# Reviewing a nanobody interface with an MpsC domain protein

A glutamate on a β-strand, contacted by two phenylalanines of the starting nanobody, marks the middle of this site. The target is the Na+-translocating membrane potential-generating system MpsC domain-containing protein from Candidatus Epulonipiscium sp., and the site spans strands, a helix and a loop.

Target sequence: MKQNKEKLSKIIDEILTYLFSIGATDISVRVQEKEKEFIVHIQSDFALGHEKKIKQMSKFLNVPRQRDMEEYYWNLTGTSHVGKELFVVGIMIDRVEISTEGQQLEIYLYRQK

Starting nanobody: QVQLQESGGGLVQAGDSLRLSCAASGRDLSSYFMGWFRQAPGKEREFVAASGFRTYYTDSVKGRFTISRNNAKNTVYLQMNSLKPEDTAVYYCVAILLFSSDFSSLEANVDYWGQGTQVTVSS

In silico complex, binder last:
Amino acid sequence: MKQNKEKLSKIIDEILTYLFSIGATDISVRVQEKEKEFIVHIQSDFALGHEKKIKQMSKFLNVPRQRDMEEYYWNLTGTSHVGKELFVVGIMIDRVEISTEGQQLEIYLYRQK
Amino acid sequence: QVQLQESGGGLVQAGDSLRLSCAASGRDLSSYFMGWFRQAPGKEREFVAASGFRTYYTDSVKGRFTISRNNAKNTVYLQMNSLKPEDTAVYYCVAILLFSSDFSSLEANVDYWGQGTQVTVSS
């Protein structure tokens, strides 16, 4: 699939948008291309009082990947899907692991090629 | 629904080893941290170990217990070496979607609990 990196970029964009909405001020993103998958590692702070939103993010991102819906969503013209579509991001990824330590969070996101 | 089934508990003597297993069924738990809590008689439940991208251990078991995971079999294992009487407890398999690596509020964030398996270490 030629569009894997473009899709990955949009996945990261939506996650960054969500992190800003919970008060992130320092975000790092590392993308690694492996033989069979991409691994995205995100480290971020968040503001006090957003713990429920972090749990909500983990639930939205923890849905089974759906390749048919991924292709449908990707091919829509003019879709206004910004900022509130973590559920849609979840159907585009194979798994995610989210952990916190104090006011820091860490995300590992996996997408098979 | 989701079921976590523990096995491998029993009665052993101090210094012995045990291996606990936990088989998960009912949904894909690959995005969950899987691990173990324990509850000694008369005490609160405490975190023991968890496996995700990294492994985590409570201080009292570091170097003696090893957690491992087979995602293809949807199973997590706890190898417990050099057992001590203070390790006596019911051991619960857990699945946690949002893990707190400083262990704060971790029990309240557990999404699925197993039924527990008794480990008794006699002196």
């Amino acid at each position: 699939m030629k569009q894997n990196k473009e899709k990955l970029s949009k996945i990261i964009d939506e996650i960054l948008t969500y992190l800003f909405s919970i008060g992130a001020t320092d975000i790092s993103v590392r993308v690694q291309e492996k033989e069979k998958e991409f691994i995205v590692h995100i480290q971020s702070d968040f503001a006090l009082g957003h713990e429920k939103k972090i749990k909500q993010m983990s639930k939205f991102l923890n849905v089974p990947r759906q390749r048919d819906m991924e292709e449908y969503y990707w091919n829509l013209t003019g879709t206004s899907h910004v900022g509130k579509e973590l559920f849609v991001v979840g159907i585009m990824i194979d798994r995610v692991e989210i952990s916190t330590e104090g006011q820091q969070l860490e995300i590992y996101l996996y997408r098979q090629k | 629904q989701v079921q976590l089934q523990e096995s491998g508990g029993g009665l052993v003597q101090a210094g012995d080893s045990l291996r606990l297993s936990c088989a998960a069924s009912g949904r894909d738990l690959s995005s969950y941290f899987m691990g173990w809590f324990r509850q000694a008689p008369g005490k609160e439940r405490e975190f023991v170990a968890a496996s995700g991208f990294r492994t985590y251990y409570t201080d009292s078991v570091k170097g003696r217990f090893t957690i491992s995971r087979n995602n293809a079999k949807n199973t997590v294992y706890l190898q417990m070496n050099s057992l001590k009487p203070e390790d006596t407890a019911v051991y619960y398999c857990v699945a946690i979607l949002l893990f707190s690596s400083d262990f704060s509020s971790l029990e309240a964030n557990v999404d699925y609990w197993g039924q527990g398996t008794q480990v008794t270490v006699s002196s």

All structures and outcomes here are computed predictions, with no experiment to confirm them. Residues are numbered sequentially along each chain, not by an antibody scheme, and every swap is in the binder.

## 1. Tyr32Asn

Tyr32Asn, in CDR1, scores below the starting design, which remains the running best. The tyrosine only grazes target Asn62, and asparagine adds just faint contact with target Val96 and Glu97. Among several nearby shifts, binder Ser31 loses its hydrogen bond to the target Val96 backbone, so the cost may be indirect.

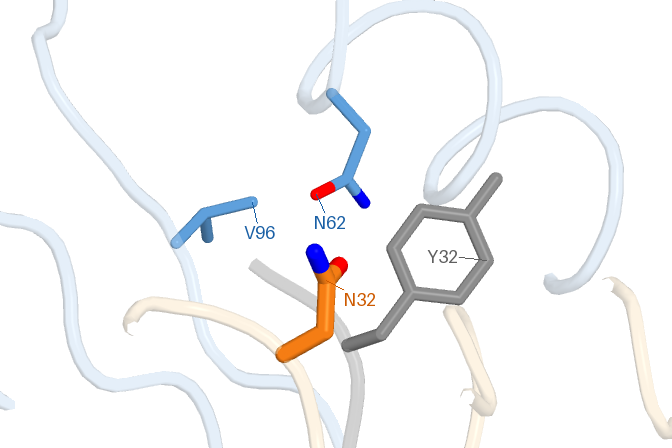
Tyr32Asn near target Asn62 and Val96, with the old side chain gray, the new one orange and target residues blue. Dashes in these pictures mark polar contacts in a single prediction; the discussion ignores those that don't recur across predictions.

## 2. Ser100Thr

Ser100Thr, in CDR3, gives a better predicted binder and becomes the running best. Where serine hardly reaches target Thr100, the new threonine hydrogen-bonds to both its backbone and its side chain. Threonine's extra methyl group may hold the hydroxyl in a useful orientation.

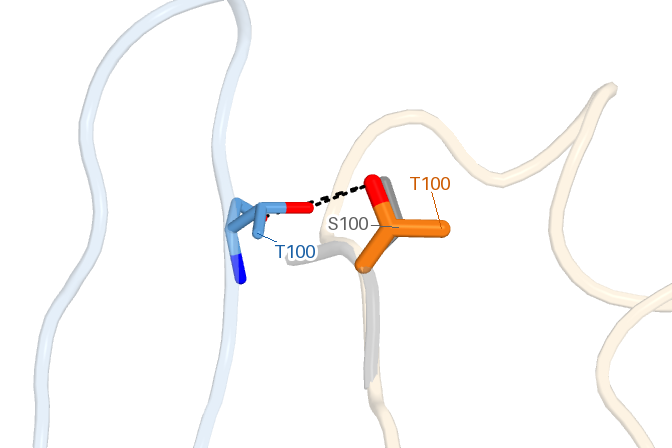
Ser100Thr beside the target's own Thr100.

## 3. Phe53Thr/Leu97Ser

Phe53Thr/Leu97Ser scores far below the running best. Before the swaps, Phe53 in CDR2 lies against target Glu97, Ile98, Ser99, Glu106 and Tyr108, while Leu97 in CDR3 rests on target Ser58, Lys59 and Asn62. The variant cannot be placed reliably. Small polar side chains probably give up too much packing, though the two effects cannot be separated.

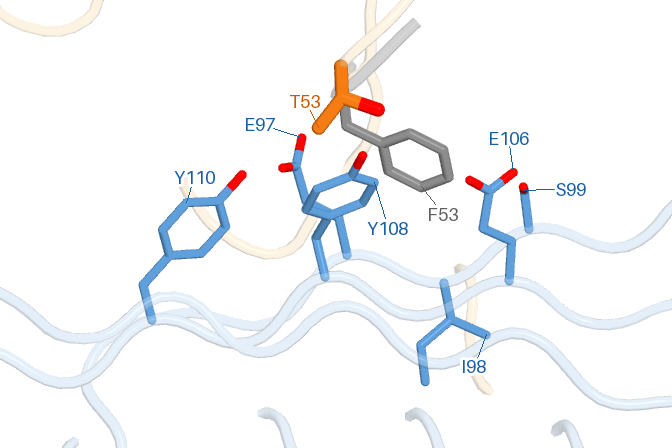
Phe53Thr laid onto the earlier pose, near target Glu97, Ser99, Glu106 and Tyr108.

## 4. Thr100Asp

Thr100Asp makes a poorer predicted binder, so threonine stays. Both hydrogen bonds to target Thr100 disappear, and aspartate merely brushes that residue and target Glu101. A carboxylate cannot donate a hydrogen bond as a hydroxyl does, and the neighboring glutamate may repel it.

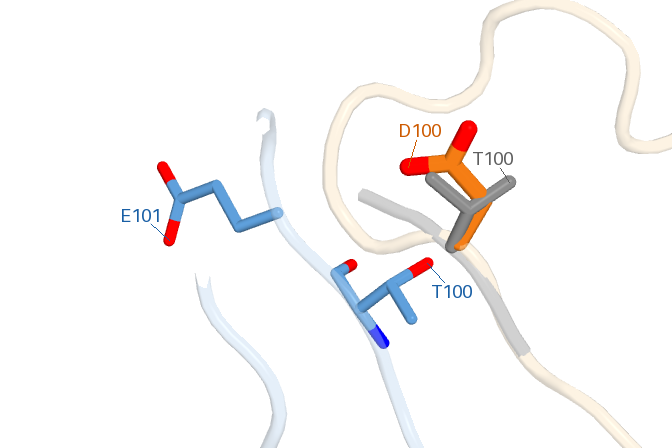
Thr100Asp with target Thr100 and Glu101.

## 5. Ser31Asn/Tyr56Trp

Ser31Asn/Tyr56Trp scores above the running best, and both swaps carry forward. In CDR1, Asn31 keeps serine's hydrogen bond to the target Val96 backbone, adds one to target Asn62, and lies against target Asn62 and Arg95. In CDR2, either aromatic side chain at position 56 only skims target Ser99. The visible gains are mostly at binder position 31, but neither swap is tested alone.

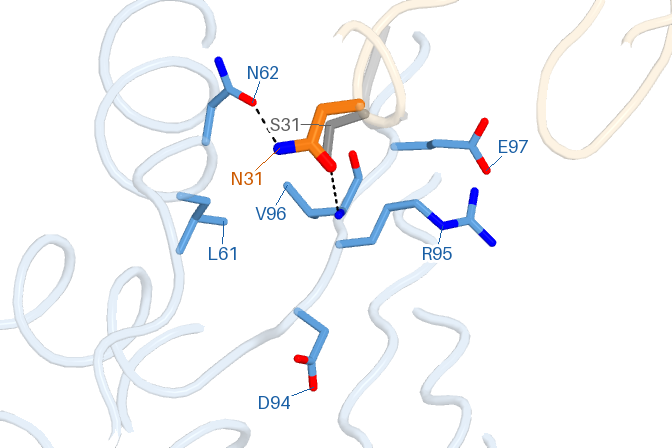
Ser31Asn among target Asn62, Arg95, Val96 and their neighbors.

## 6. Gly52Pro/Leu97Asn

Gly52Pro/Leu97Asn is a far poorer predicted binder and is dropped. No dependable complex emerges. Gly52 in CDR2 has only slight contact with target Glu97, but proline could distort its loop. Asparagine, meanwhile, replaces the leucine that covers target Ser58, Lys59 and Asn62 with a polar amide. Either change could be responsible.

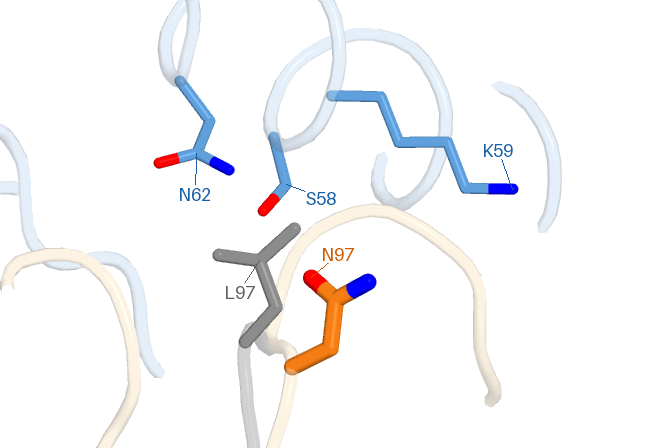
Leu97Asn superimposed on the earlier pose, with target Ser58, Lys59 and Asn62.

## 7. Phe53Ile

With Phe53Ile, the design falls far below the running best. The residue's backbone still hydrogen-bonds to target Glu97, but its side chain trades target Ser99 and Glu106 for Tyr110. Binder Asn31 also loses its bond to target Val96. A flat ring seems to cover these strands better than a branched aliphatic group.

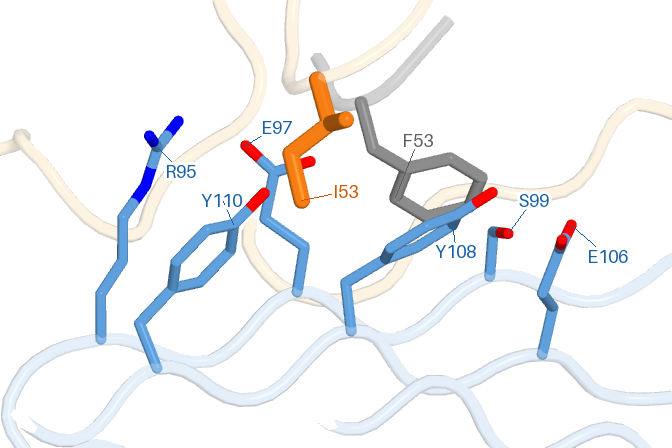
Phe53Ile over target Glu97, Ser99, Glu106, Tyr108 and Tyr110.

## 8. Asn31Val

Asn31Val scores level with the running best, which keeps its asparagine. Valine still touches target Asn62 but gives up both hydrogen bonds and the contact with target Arg95. Those interactions may be worth little, or a new bond from the binder's Leu97 backbone to target Ser58 may compensate.

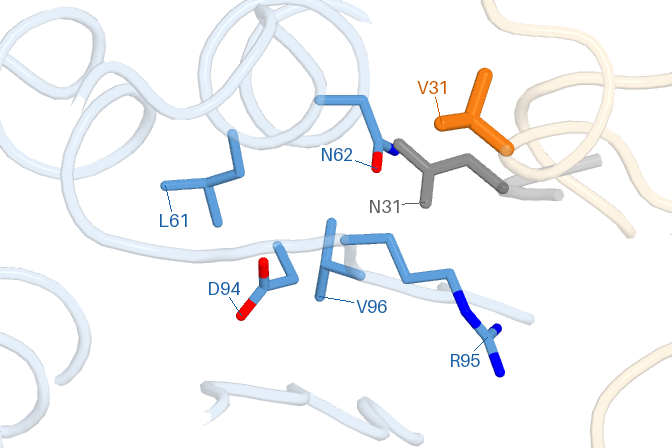
Asn31Val facing target Asn62, Arg95 and Val96.

## 9. Asn31Ala

Asn31Ala leaves predicted binding about the same and is not adopted. Like valine, alanine contacts only target Asn62, and this time no compensating bond appears. The asparagine's hydrogen bonds therefore look dispensable, which cautions against crediting them for the gain in variant 5.

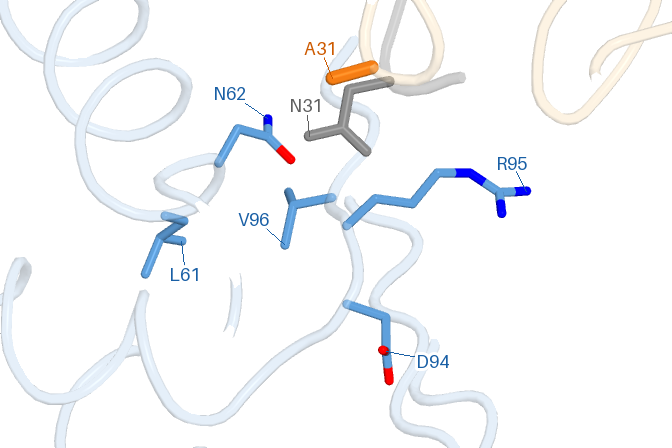
Asn31Ala alongside target Asn62, Arg95 and Val96.

## 10. Phe99Thr/Ser101Tyr

The CDR3 pair Phe99Thr/Ser101Tyr scores far below the running best. Beforehand, binder Phe99 pairs backbone to backbone with target Ile98 and Thr100, and binder Ser101 does so with target Thr100. The variant finds no convincing position on the target. Removing one ring, adding another, or both may disrupt this strand-like pairing.

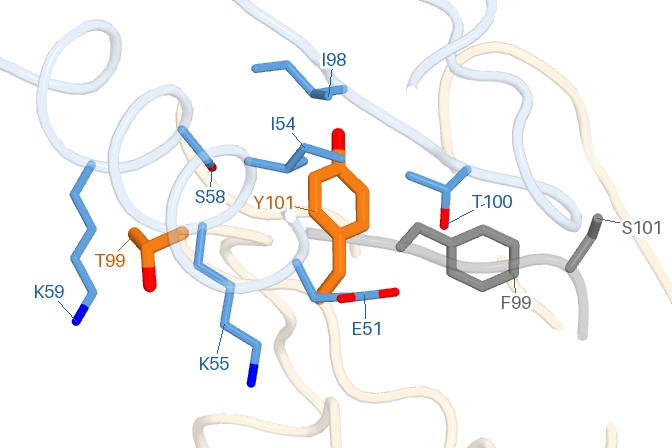
Phe99Thr/Ser101Tyr laid onto the earlier pose, with target Ile54, Lys55, Ile98 and Thr100.

## 11. Ser101Gly

Ser101Gly roughly ties with the running best, and serine is retained. Glycine loses the hydrogen bond and packing with target Glu101 but preserves the backbone bond to target Thr100. The main chain appears to be what matters at this position.

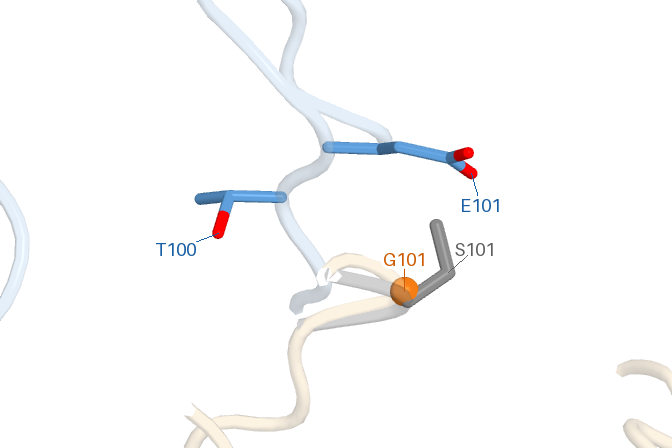
Ser101Gly next to target Thr100 and Glu101.

## 12. Asn31Lys

Asn31Lys yields a much poorer predicted binder. Lysine hydrogen-bonds to the backbone of target Asn62 and Val63, loses the bond to target Val96, and lies against target Arg95. Valine and alanine lose that same bond harmlessly, so lysine's length, or its positive charge beside the arginine, is the likelier cause.

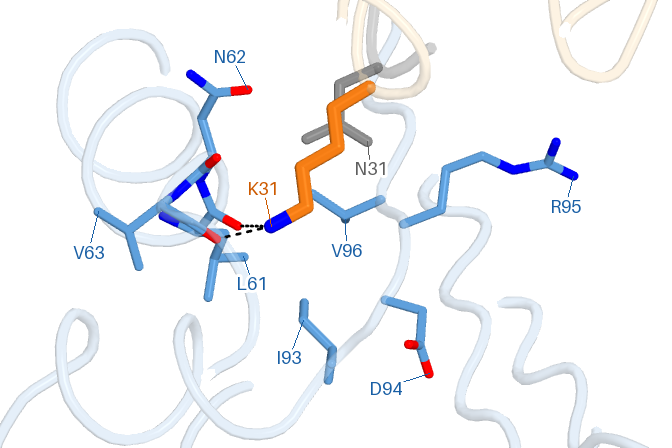
Asn31Lys amid target Asn62, Val63, Arg95 and Val96.

## 13. Arg54Val

In CDR2, Arg54Val scores far below the running best. Arginine forms a salt bridge with target Glu106, whereas the short, neutral valine just grazes target Tyr108. Binder Phe53 also loses contact with target Ser99 and Glu106, suggesting that the arginine both pairs charges and helps seat the adjacent ring.

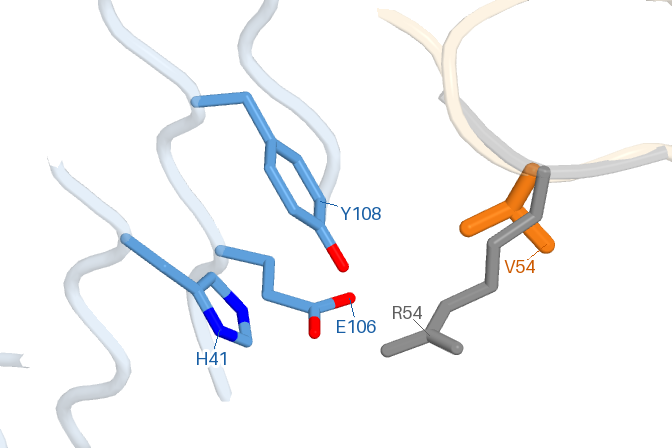
Arg54Val with target His41, Glu106 and Tyr108.

## 14. Leu97Pro

Leu97Pro is a far poorer predicted binder than the running best. With the leucine that rests on target Ser58, Lys59 and Asn62 replaced, the modelled complex becomes unreliable. This swap isolates the position, but proline also constrains the backbone, so lost packing and a distorted CDR3 are both plausible.

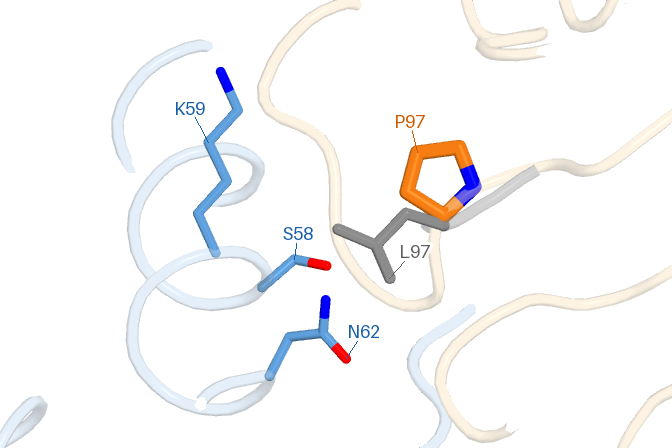
Leu97Pro overlaid on the earlier pose, beside target Ser58, Lys59 and Asn62.

## 15. Asp28Asn

Asp28Asn, in CDR1, scores above the running best and takes its place. Neither side chain makes lasting contact with the target, so direct contacts do not explain the gain. Nearby, binder Tyr32 gains a hydrogen bond to target Asn62, and binder Asn31 shifts its packing from target Asn62 to Val96. Removing the charge may let the loop settle differently.

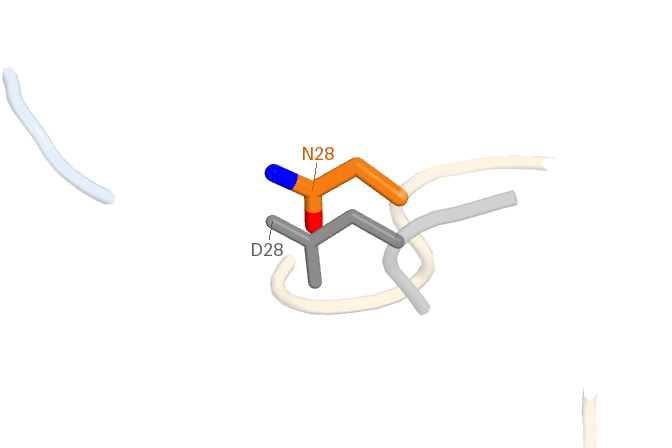
Asp28Asn, with no target residue close enough to be drawn.

## 16. Phe53Leu

Phe53Leu scores below the running best and is not kept. Like isoleucine, leucine retains the backbone bond to target Glu97 and reaches target Tyr110 while losing target Ser99 and Glu106. The repeated pattern suggests that hydrophobicity alone cannot replace the ring's breadth.

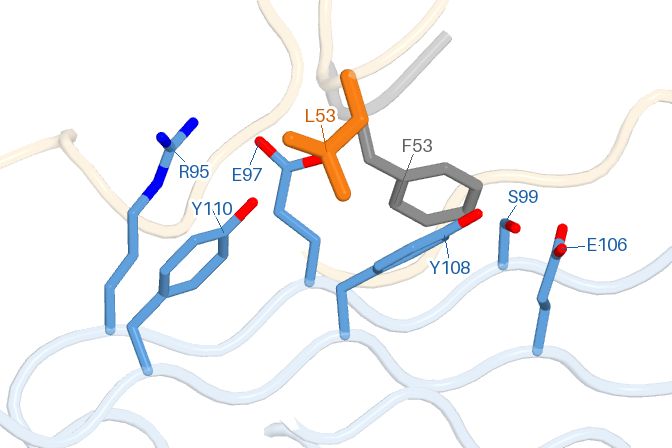
Phe53Leu against target Glu97, Ser99, Glu106, Tyr108 and Tyr110.

## 17. Phe33Leu

Phe33Leu, in CDR1, gives a poorer predicted binder. Leucine keeps contact with target Glu97 but not Ile98, and binder Phe53 slips away from target Ser99 and Glu106. The larger ring at binder position 33 may help support the packing of CDR2.

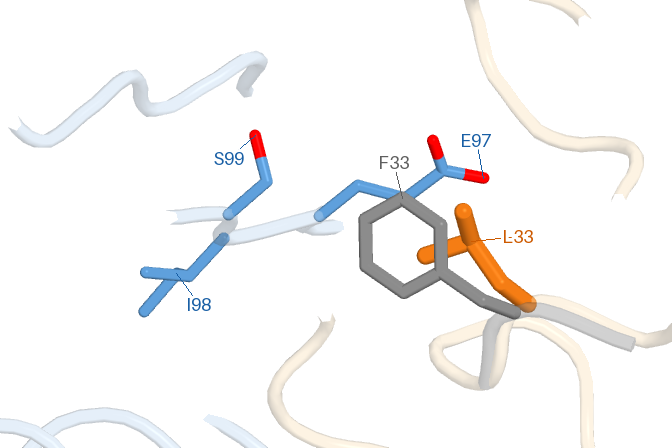
Phe33Leu beside target Glu97, Ile98 and Ser99.

## The resulting design and what the target wants

The overall best is variant 15, which carries Asp28Asn/Ser31Asn/Tyr56Trp/Ser100Thr. It is a far better predicted binder than the start, with a confidently modelled interface.

Final nanobody: QVQLQESGGGLVQAGDSLRLSCAASGRNLSNYFMGWFRQAPGKEREFVAASGFRTWYTDSVKGRFTISRNNAKNTVYLQMNSLKPEDTAVYYCVAILLFTSDFSSLEANVDYWGQGTQVTVSS

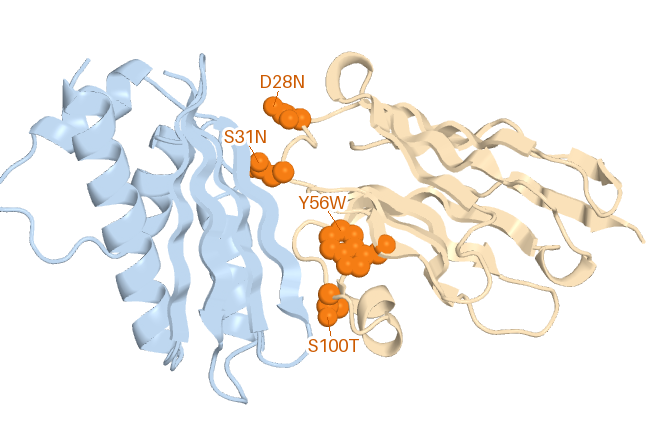
The whole final complex, with the target pale blue, the binder pale orange and side chains that differ from the start as orange spheres.

The predictions favor a CDR3 whose backbone, at positions 99 and 101, pairs with the target strand at Ile98 and Thr100. Between them, at binder position 100, a hydrogen-bonding threonine does better than serine or aspartate. Binder Leu97 covers the target helix, and every variant that replaces it scores far lower. Binder Leu98 also contacts that helix, and binder Asp111 forms a salt bridge with target Lys55, though neither is varied.

Across the strands, the predictions favor phenylalanine at binder positions 33 and 53, around target Glu97, and arginine at binder position 54, opposite target Glu106. Elsewhere in the binder, asparagine is preferred to aspartate at 28, position 31 accepts asparagine, valine or alanine, and 101 can do without a side chain. The swaps to avoid are aliphatic replacements for those two rings, loss of the arginine, lysine at 31, asparagine at 32 and proline at 97.